# Charge and packing in a minibinder for a DUF6922 protein

An arginine at the end of a helix marks this site on a DUF6922 domain-containing protein from Chitinophagaceae. Both helices of a 63-residue minibinder meet it, offering an opposite charge and surfaces to rest against.

Target sequence: MVPNLDKGLFWDWRYDEVDWQKTYRSVIERVLERGTKQEWEEIIRFYGMPKIVTALKDEIKFLPDYIIEEVSSYFNIRKEEMACFIRKQSRKGQWI

Starting binder: NPNPPSPAERDLLEDLAYVERQIAETEREFRGSKGRDRRRHLAAVLREMYAYRAILRALIAAQ

All structures and outcomes here are computed, not measured. Each round mutates the running best, initially the starting binder.

## Round 1: Ile55 to Gln

Q: Would the Ile55 to Gln variant outcompete the running best for the target?

A: No, plausibly it would lose. Ile55, on the binder's second helix, has no lasting target contact, so contacts do not explain why the variant cannot be placed reliably. A polar side chain may disturb the binder's own packing. Ile55 stays.

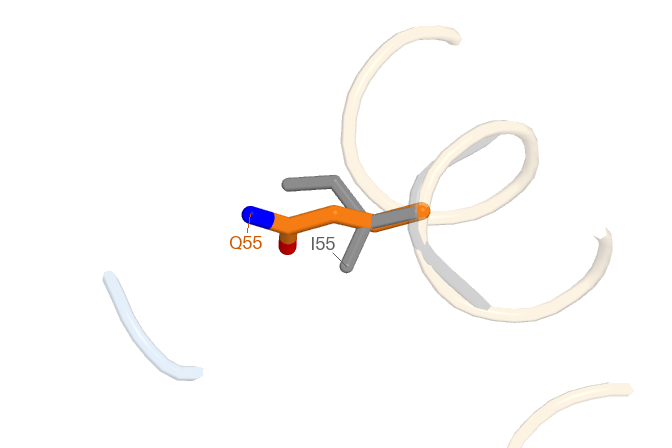
Ile55 to Gln, with the old side chain gray and the new one orange; target residues, blue in other close-ups, are too distant to appear. Only one of the repeated predictions is pictured each time, with dashes for its possible hydrogen bonds; only those that persist from model to model count as bonds in the text.

## Round 2: Asp15 to Asn and Arg38 to Asp

Q: What do Asp15 to Asn and Arg38 to Asp together mean for target engagement?

A: Probably much weaker engagement. Binder Asp15 forms salt bridges with target Arg87, Lys88 and Arg91, while binder Arg38 pairs with target Asp6 and Glu39. Neutralizing one charge and reversing the other leaves no dependable docking arrangement. Either could be responsible, and neither is kept.

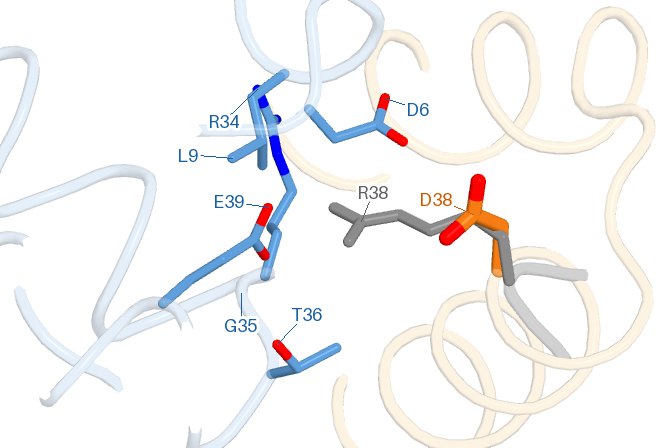
Arg38 to Asp, near target Asp6 and Glu39.

## Round 3: Ala8 to Asp

Q: How should the Ala8 to Asp variant be ranked against the running best in binding the target?

A: About level, by prediction. Binder Ala8 only grazes target Arg91, and aspartate finds no lasting partner despite its complementary charge. Elsewhere, binder Glu25 loses its salt bridge to target Arg34. Ala8 stays.

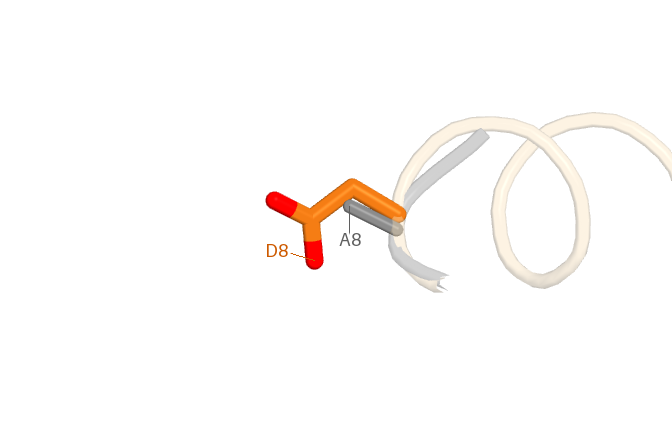
Ala8 to Asp, with no target residue near enough to show.

## Round 4: Leu12 to Asp

Q: Would the Leu12 to Asp variant outcompete the running best?

A: No, plausibly it would lose. Leu12, on the binder's first helix, rests against target Arg91, and with aspartate the binder's placement becomes uncertain. Arginine has a hydrocarbon stem as well as a charged tip, so nonpolar packing may matter more here than an opposite charge. Leu12 stays.

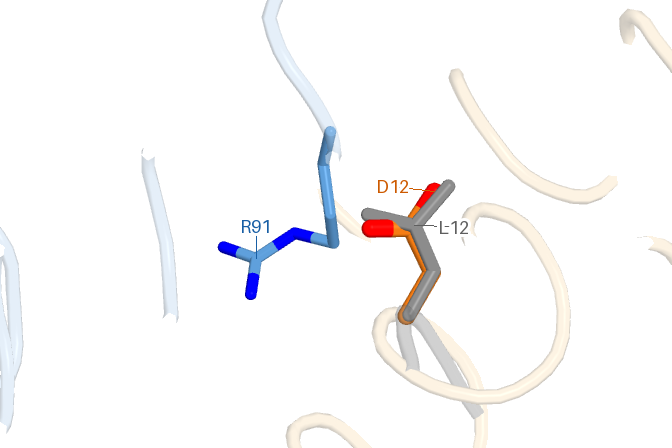
Leu12 to Asp, beside target Arg91.

## Round 5: Asp11 to Val

Q: What is the consequence of Asp11 to Val for target engagement?

A: Probably much stronger engagement. Asp11, on the binder's first helix, hydrogen-bonds to target Ser90 and touches Arg91. Valine instead nestles against target Lys88, Arg91 and Lys92, whose long stems may suit a nonpolar neighbor.

The binder also shifts. Its Glu14 gains salt bridges to target Arg87 and Arg91, although its Asp15 loses the bridge to Arg91 and its Arg10 approaches that same positive charge. This variant becomes the running best.

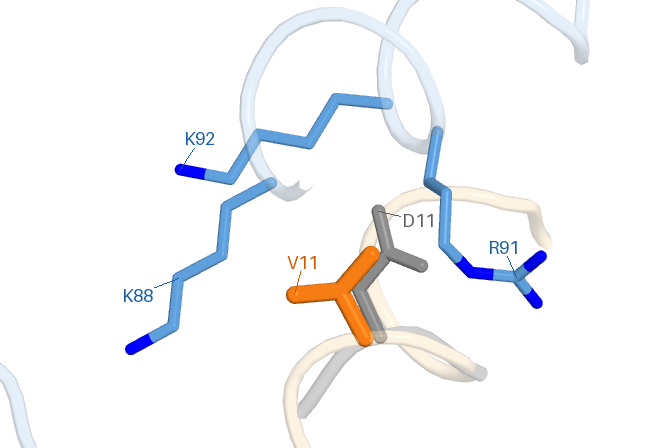
Asp11 to Val, with target Lys88, Arg91 and Lys92.

## Round 6: His41 to Phe

Q: How should the His41 to Phe variant rank against the running best?

A: Far below it in predicted binding. His41, on the binder's second helix, hydrogen-bonds to the backbone of target Arg34 and Gly35 and lies against Gly35 and Thr36. Phenylalanine's ring cannot make those bonds, which may be why no convincing complex emerges. His41 stays.

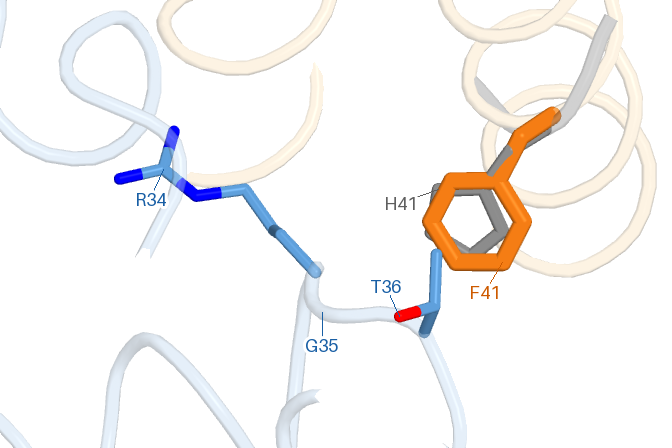
His41 to Phe, with target Arg34, Gly35 and Thr36.

## Round 7: Glu29 to Lys and Tyr52 to Leu

Q: Would a variant with Glu29 to Lys and Tyr52 to Leu outcompete the running best?

A: No, plausibly it would lose heavily. Binder Glu29, though near the target's acidic Asp6, hydrogen-bonds to the backbone of target Leu9 and touches Gly8, Leu9 and Trp11. Binder Tyr52 covers target Pro64, Asp65 and Tyr66 and bonds to the Asp65 backbone. The variant has no reliable placement, perhaps because these bonds are lost, but the mutations' effects cannot be separated. Both are dropped.

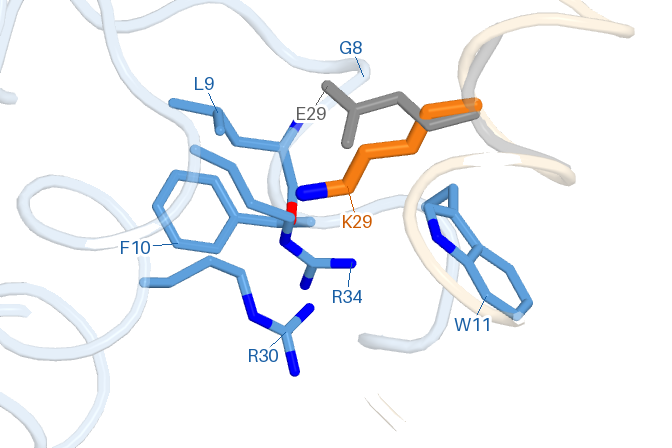
Glu29 to Lys, near target Gly8, Leu9, Trp11 and Arg34.

## Round 8: Arg38 to Tyr

Q: What does Arg38 to Tyr do to target engagement?

A: It probably weakens engagement greatly. Arg38, on the binder's second helix, bridges to target Asp6 and Glu39, and neutral tyrosine leaves the docking unresolved. This lone mutation suggests that the acidic patch needs a positive partner, for which bulk is no substitute. Arg38 stays.

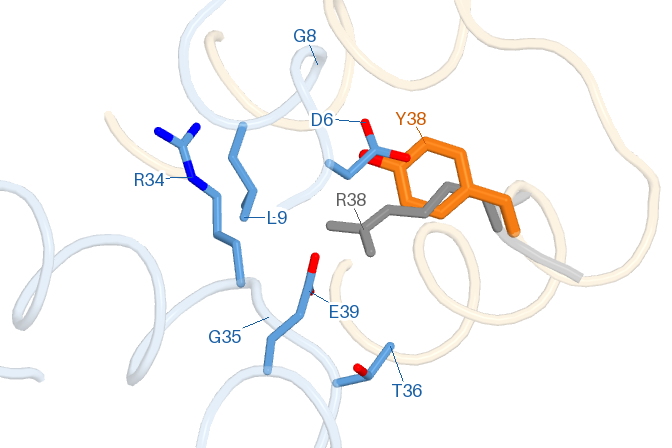
Arg38 to Tyr, near target Asp6, Thr36 and Glu39.

## Round 9: Pro7 to Ile and Glu14 to Trp

Q: Where should a variant with Pro7 to Ile and Glu14 to Trp rank?

A: Far below the running best, by prediction. Binder Pro7 touches target Lys92 and Trp95, while isoleucine keeps only Trp95. Tryptophan at binder position 14 trades salt bridges with target Arg87 and Arg91 for packing against Arg91 and Trp95. Elsewhere, binder Gln22 gains a hydrogen bond to target Arg34, and binder Arg10 no longer sits near target Arg91. The lost bridges may outweigh these gains, though Pro7 could matter too. Neither mutation is kept.

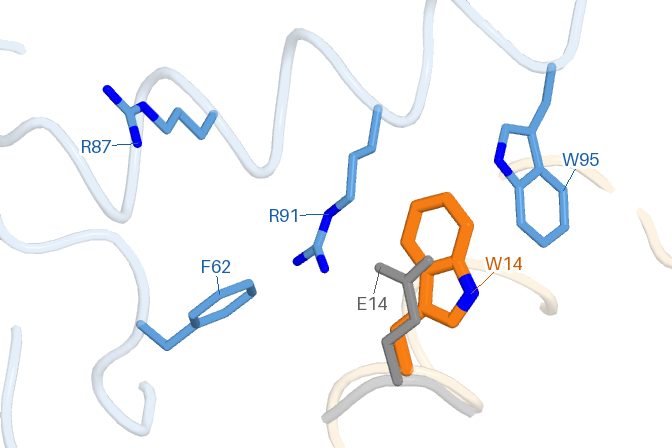
Glu14 to Trp, with target Phe62, Arg87, Arg91 and Trp95.

## Round 10: Thr26 to Asp

Q: Would the Thr26 to Asp variant outcompete the running best?

A: No, plausibly it would lose by a wide margin. Thr26, on the binder's first helix, leans on target Arg34. An acid might seem a natural partner, yet the variant finds no trustworthy fit. The contacts do not explain this, though crowding negative charge beside binder Glu25 and Glu29 is one possibility. Thr26 stays.

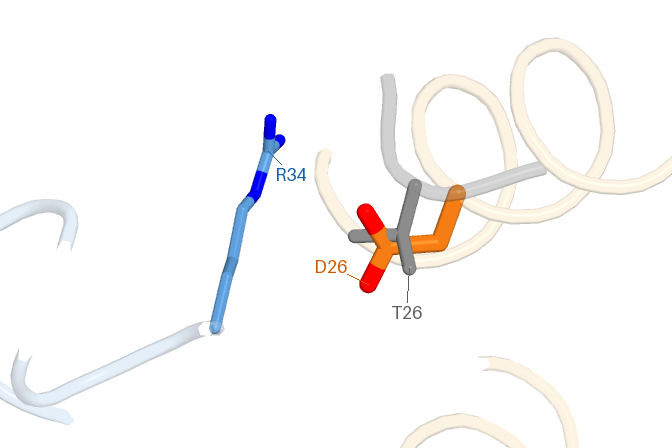
Thr26 to Asp, beside target Arg34.

## Round 11: Gln22 to Tyr

Q: What is the consequence of Gln22 to Tyr for target engagement?

A: Probably much weaker engagement. Gln22, on the binder's first helix, only brushes target Glu33 and Arg34, but with tyrosine the complex is poorly defined. Light contact need not mean spare room, and the ring may be too large. Gln22 stays.

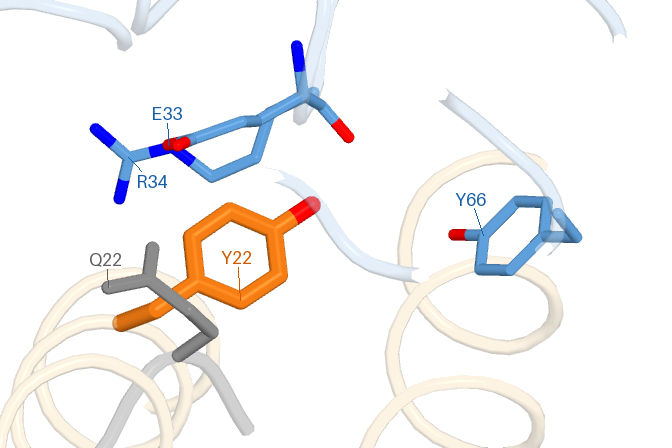
Gln22 to Tyr, with target Glu33, Arg34 and Tyr66.

## Round 12: Val11 to Asn and Arg38 to Asp

Q: How should a variant with Val11 to Asn and Arg38 to Asp rank against the running best?

A: Far below it in modelled binding. Asparagine puts a polar group where valine meets target Lys88, Arg91 and Lys92, and aspartate puts an acid where arginine pairs with target Asp6 and Glu39. Either mismatch could account for the uncertain placement that follows. Both mutations are dropped.

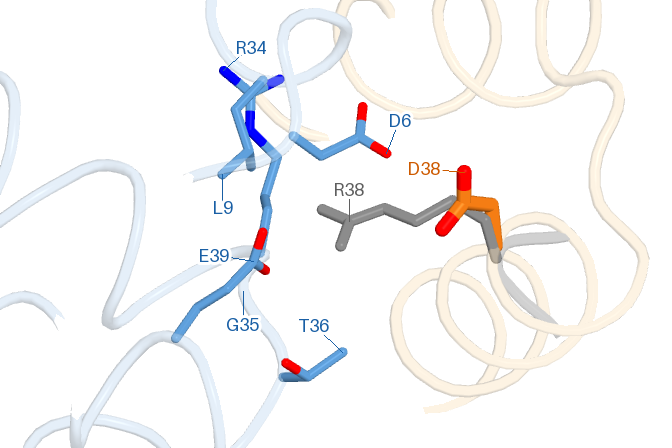
Arg38 to Asp, with target Asp6, Leu9 and Glu39.

## Round 13: Glu48 to Gln

Q: Would the Glu48 to Gln variant outcompete the running best?

A: Yes, plausibly it would. On the binder's second helix, either side chain lies against target Tyr66. Binder Gln22 gains a hydrogen bond to target Arg34, and binder Tyr52 gains one to target Asp65, while binder Thr26 and Met49 lose their packing with Arg34. Removing a charge while keeping the shape may suit a target helix that carries the acidic Asp65. Gln48 joins Val11 in the running best.

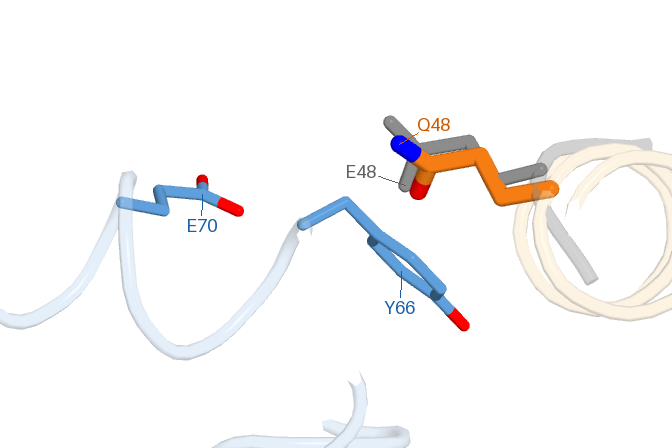
Glu48 to Gln, with target Tyr66 and Glu70.

## Round 14: Ala8 to Thr and Arg28 to Ile

Q: What do Ala8 to Thr and Arg28 to Ile together mean for target engagement?

A: Probably no real change. Threonine at binder position 8 just reaches target Lys92, where alanine has no regular partner. Isoleucine at position 28 rests on target Trp11 as arginine does, suggesting that this contact needs no positive charge. Neither mutation is carried forward.

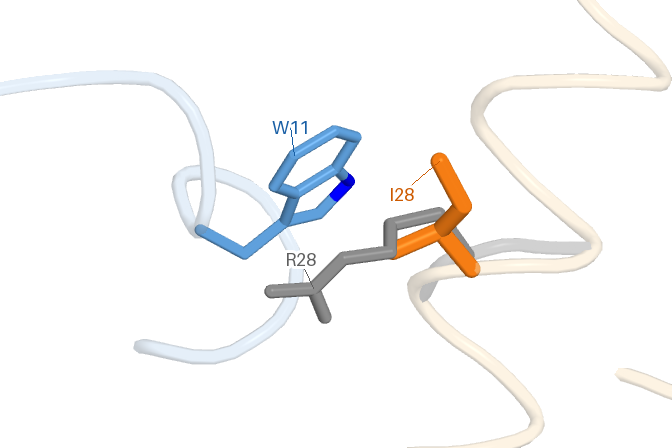
Arg28 to Ile, beside target Trp11.

## Round 15: Ala44 to Asp

Q: How should the Ala44 to Asp variant rank against the running best?

A: Roughly level in expected binding. Neither side chain at this position on the binder's second helix keeps contact with the target, which may explain why the added charge is tolerated. Ala44 stays.

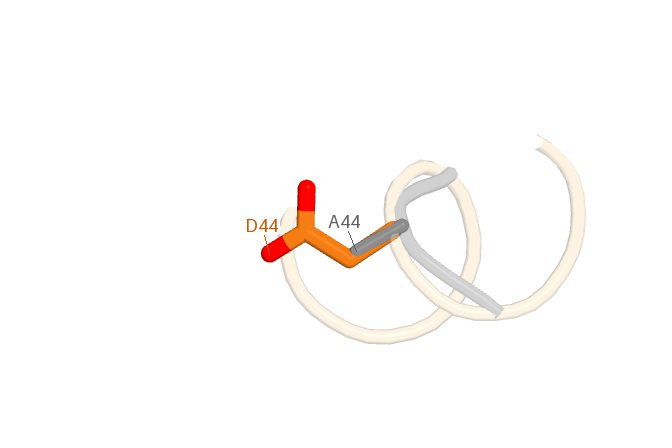
Ala44 to Asp, with no target residue close enough to draw.

## Round 16: Tyr52 to Ser

Q: Would the Tyr52 to Ser variant outcompete the running best?

A: No, plausibly it would lose. Tyr52, on the binder's second helix, spans target Pro64, Asp65 and Tyr66 and hydrogen-bonds to the Asp65 side chain and backbone. Serine retains only the Tyr66 contact and seems too small to cover this surface, although binder Thr26 regains its packing with target Arg34. Tyr52 stays.

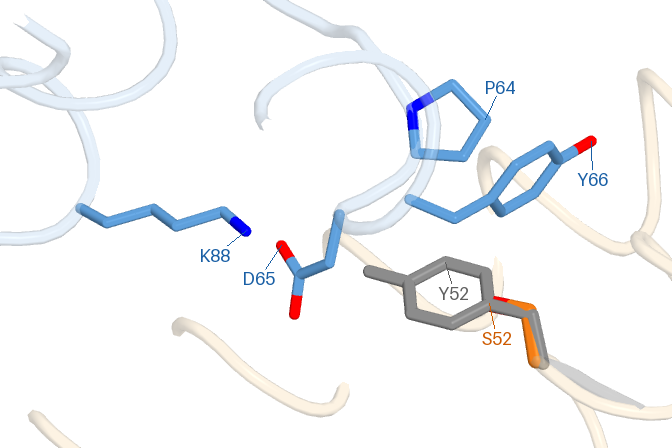
Tyr52 to Ser, with target Pro64, Asp65, Tyr66 and Lys88.

## Round 17: Ser6 to Pro and Arg38 to Asp

Q: How do Ser6 to Pro and Arg38 to Asp together affect target engagement?

A: Engagement is probably much weaker. Ser6 sits in a binder loop without a lasting target partner, whereas Arg38 pairs with target Asp6 and Glu39. The variant cannot be positioned with confidence. Charge reversal is the likelier cause, though proline's effect is not isolated. Neither is kept.

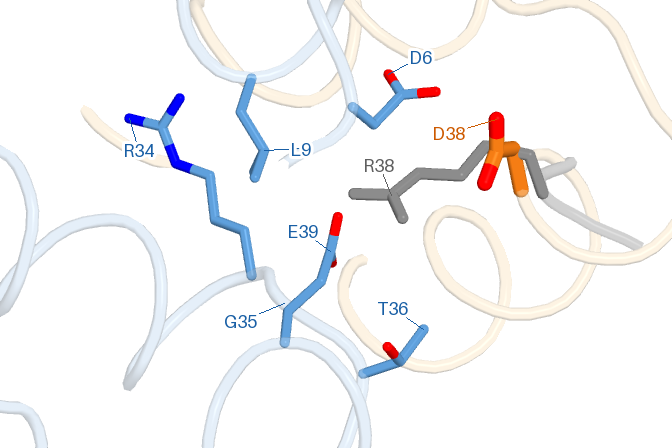
Arg38 to Asp, with target Asp6, Gly35 and Glu39.

## Round 18: Arg28 to Thr and Tyr52 to His

Q: How should a variant with Arg28 to Thr and Tyr52 to His rank against the running best?

A: Above it, by prediction. Threonine keeps arginine's contact with target Trp11. Histidine gives up tyrosine's hydrogen bonds to target Asp65, but still covers Pro64, Asp65 and Tyr66 and adds Ile96. Elsewhere, the backbone of binder Pro7 hydrogen-bonds to target Ser90, and binder Leu59 meets target Gln94. Smaller side chains may allow closer seating, but neither mutation can take the credit alone. Both are kept.

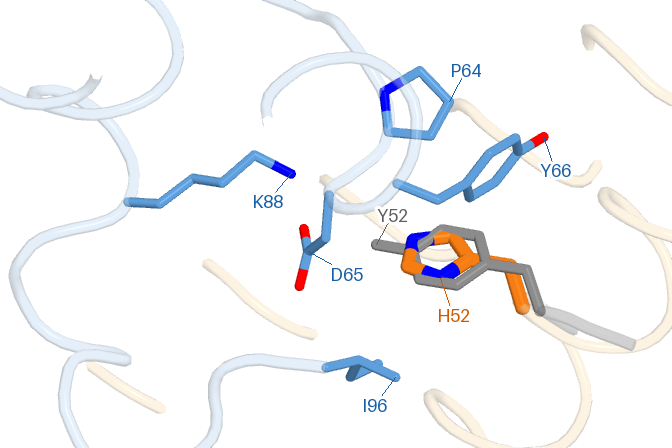
Tyr52 to His, with target Pro64, Asp65, Tyr66 and Ile96.

## The overall best design

The best design carries Asp11 to Val, Arg28 to Thr, Glu48 to Gln and Tyr52 to His, and its predicted binding ranks far above the starting binder's.

Final sequence: NPNPPSPAERVLLEDLAYVERQIAETETEFRGSKGRDRRRHLAAVLRQMYAHRAILRALIAAQ

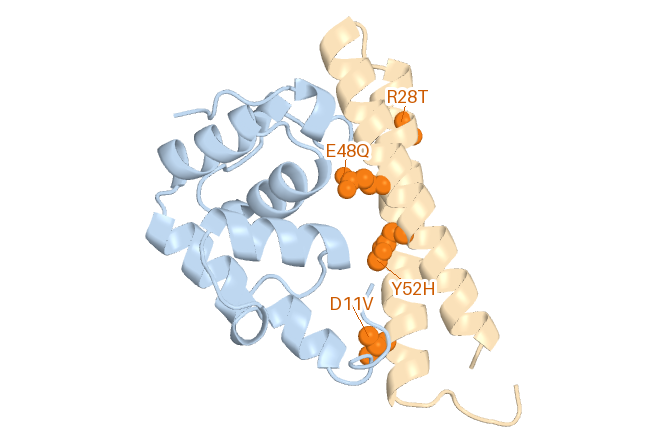
The whole final complex, with the target pale blue, the binder pale orange and side chains that differ from the start as orange spheres.

## What this target wants from a binder

The predictions favor binder Arg38 opposite target Asp6 and Glu39, and binder His41 bonding to the backbone of target Arg34 and Gly35. Around target Arg34, the final model places the binder's polar Gln22 and Thr26 and acidic Glu25 and Glu29.

Along the target's basic stretch from Arg87 to Lys92, they favor nonpolar binder residues at 11 and 12. Acids at 14 and 15 supply salt bridges there, though each is tested only alongside another mutation. Near target Tyr66, they favor neutral glutamine over glutamate at binder position 48 and, apparently, a ring at 52. Binder position 28 meets target Trp11 with varied side chains, and positions 8 and 44 tolerate the mutations tried.

The predictions argue against removing the positive charge at binder position 38, and against phenylalanine at 41, tyrosine at 22, serine at 52 or glutamine at 55. They also discourage adding an acid merely because a target arginine is near: at positions 11, 12 and 26, an uncharged side chain ranks above aspartate.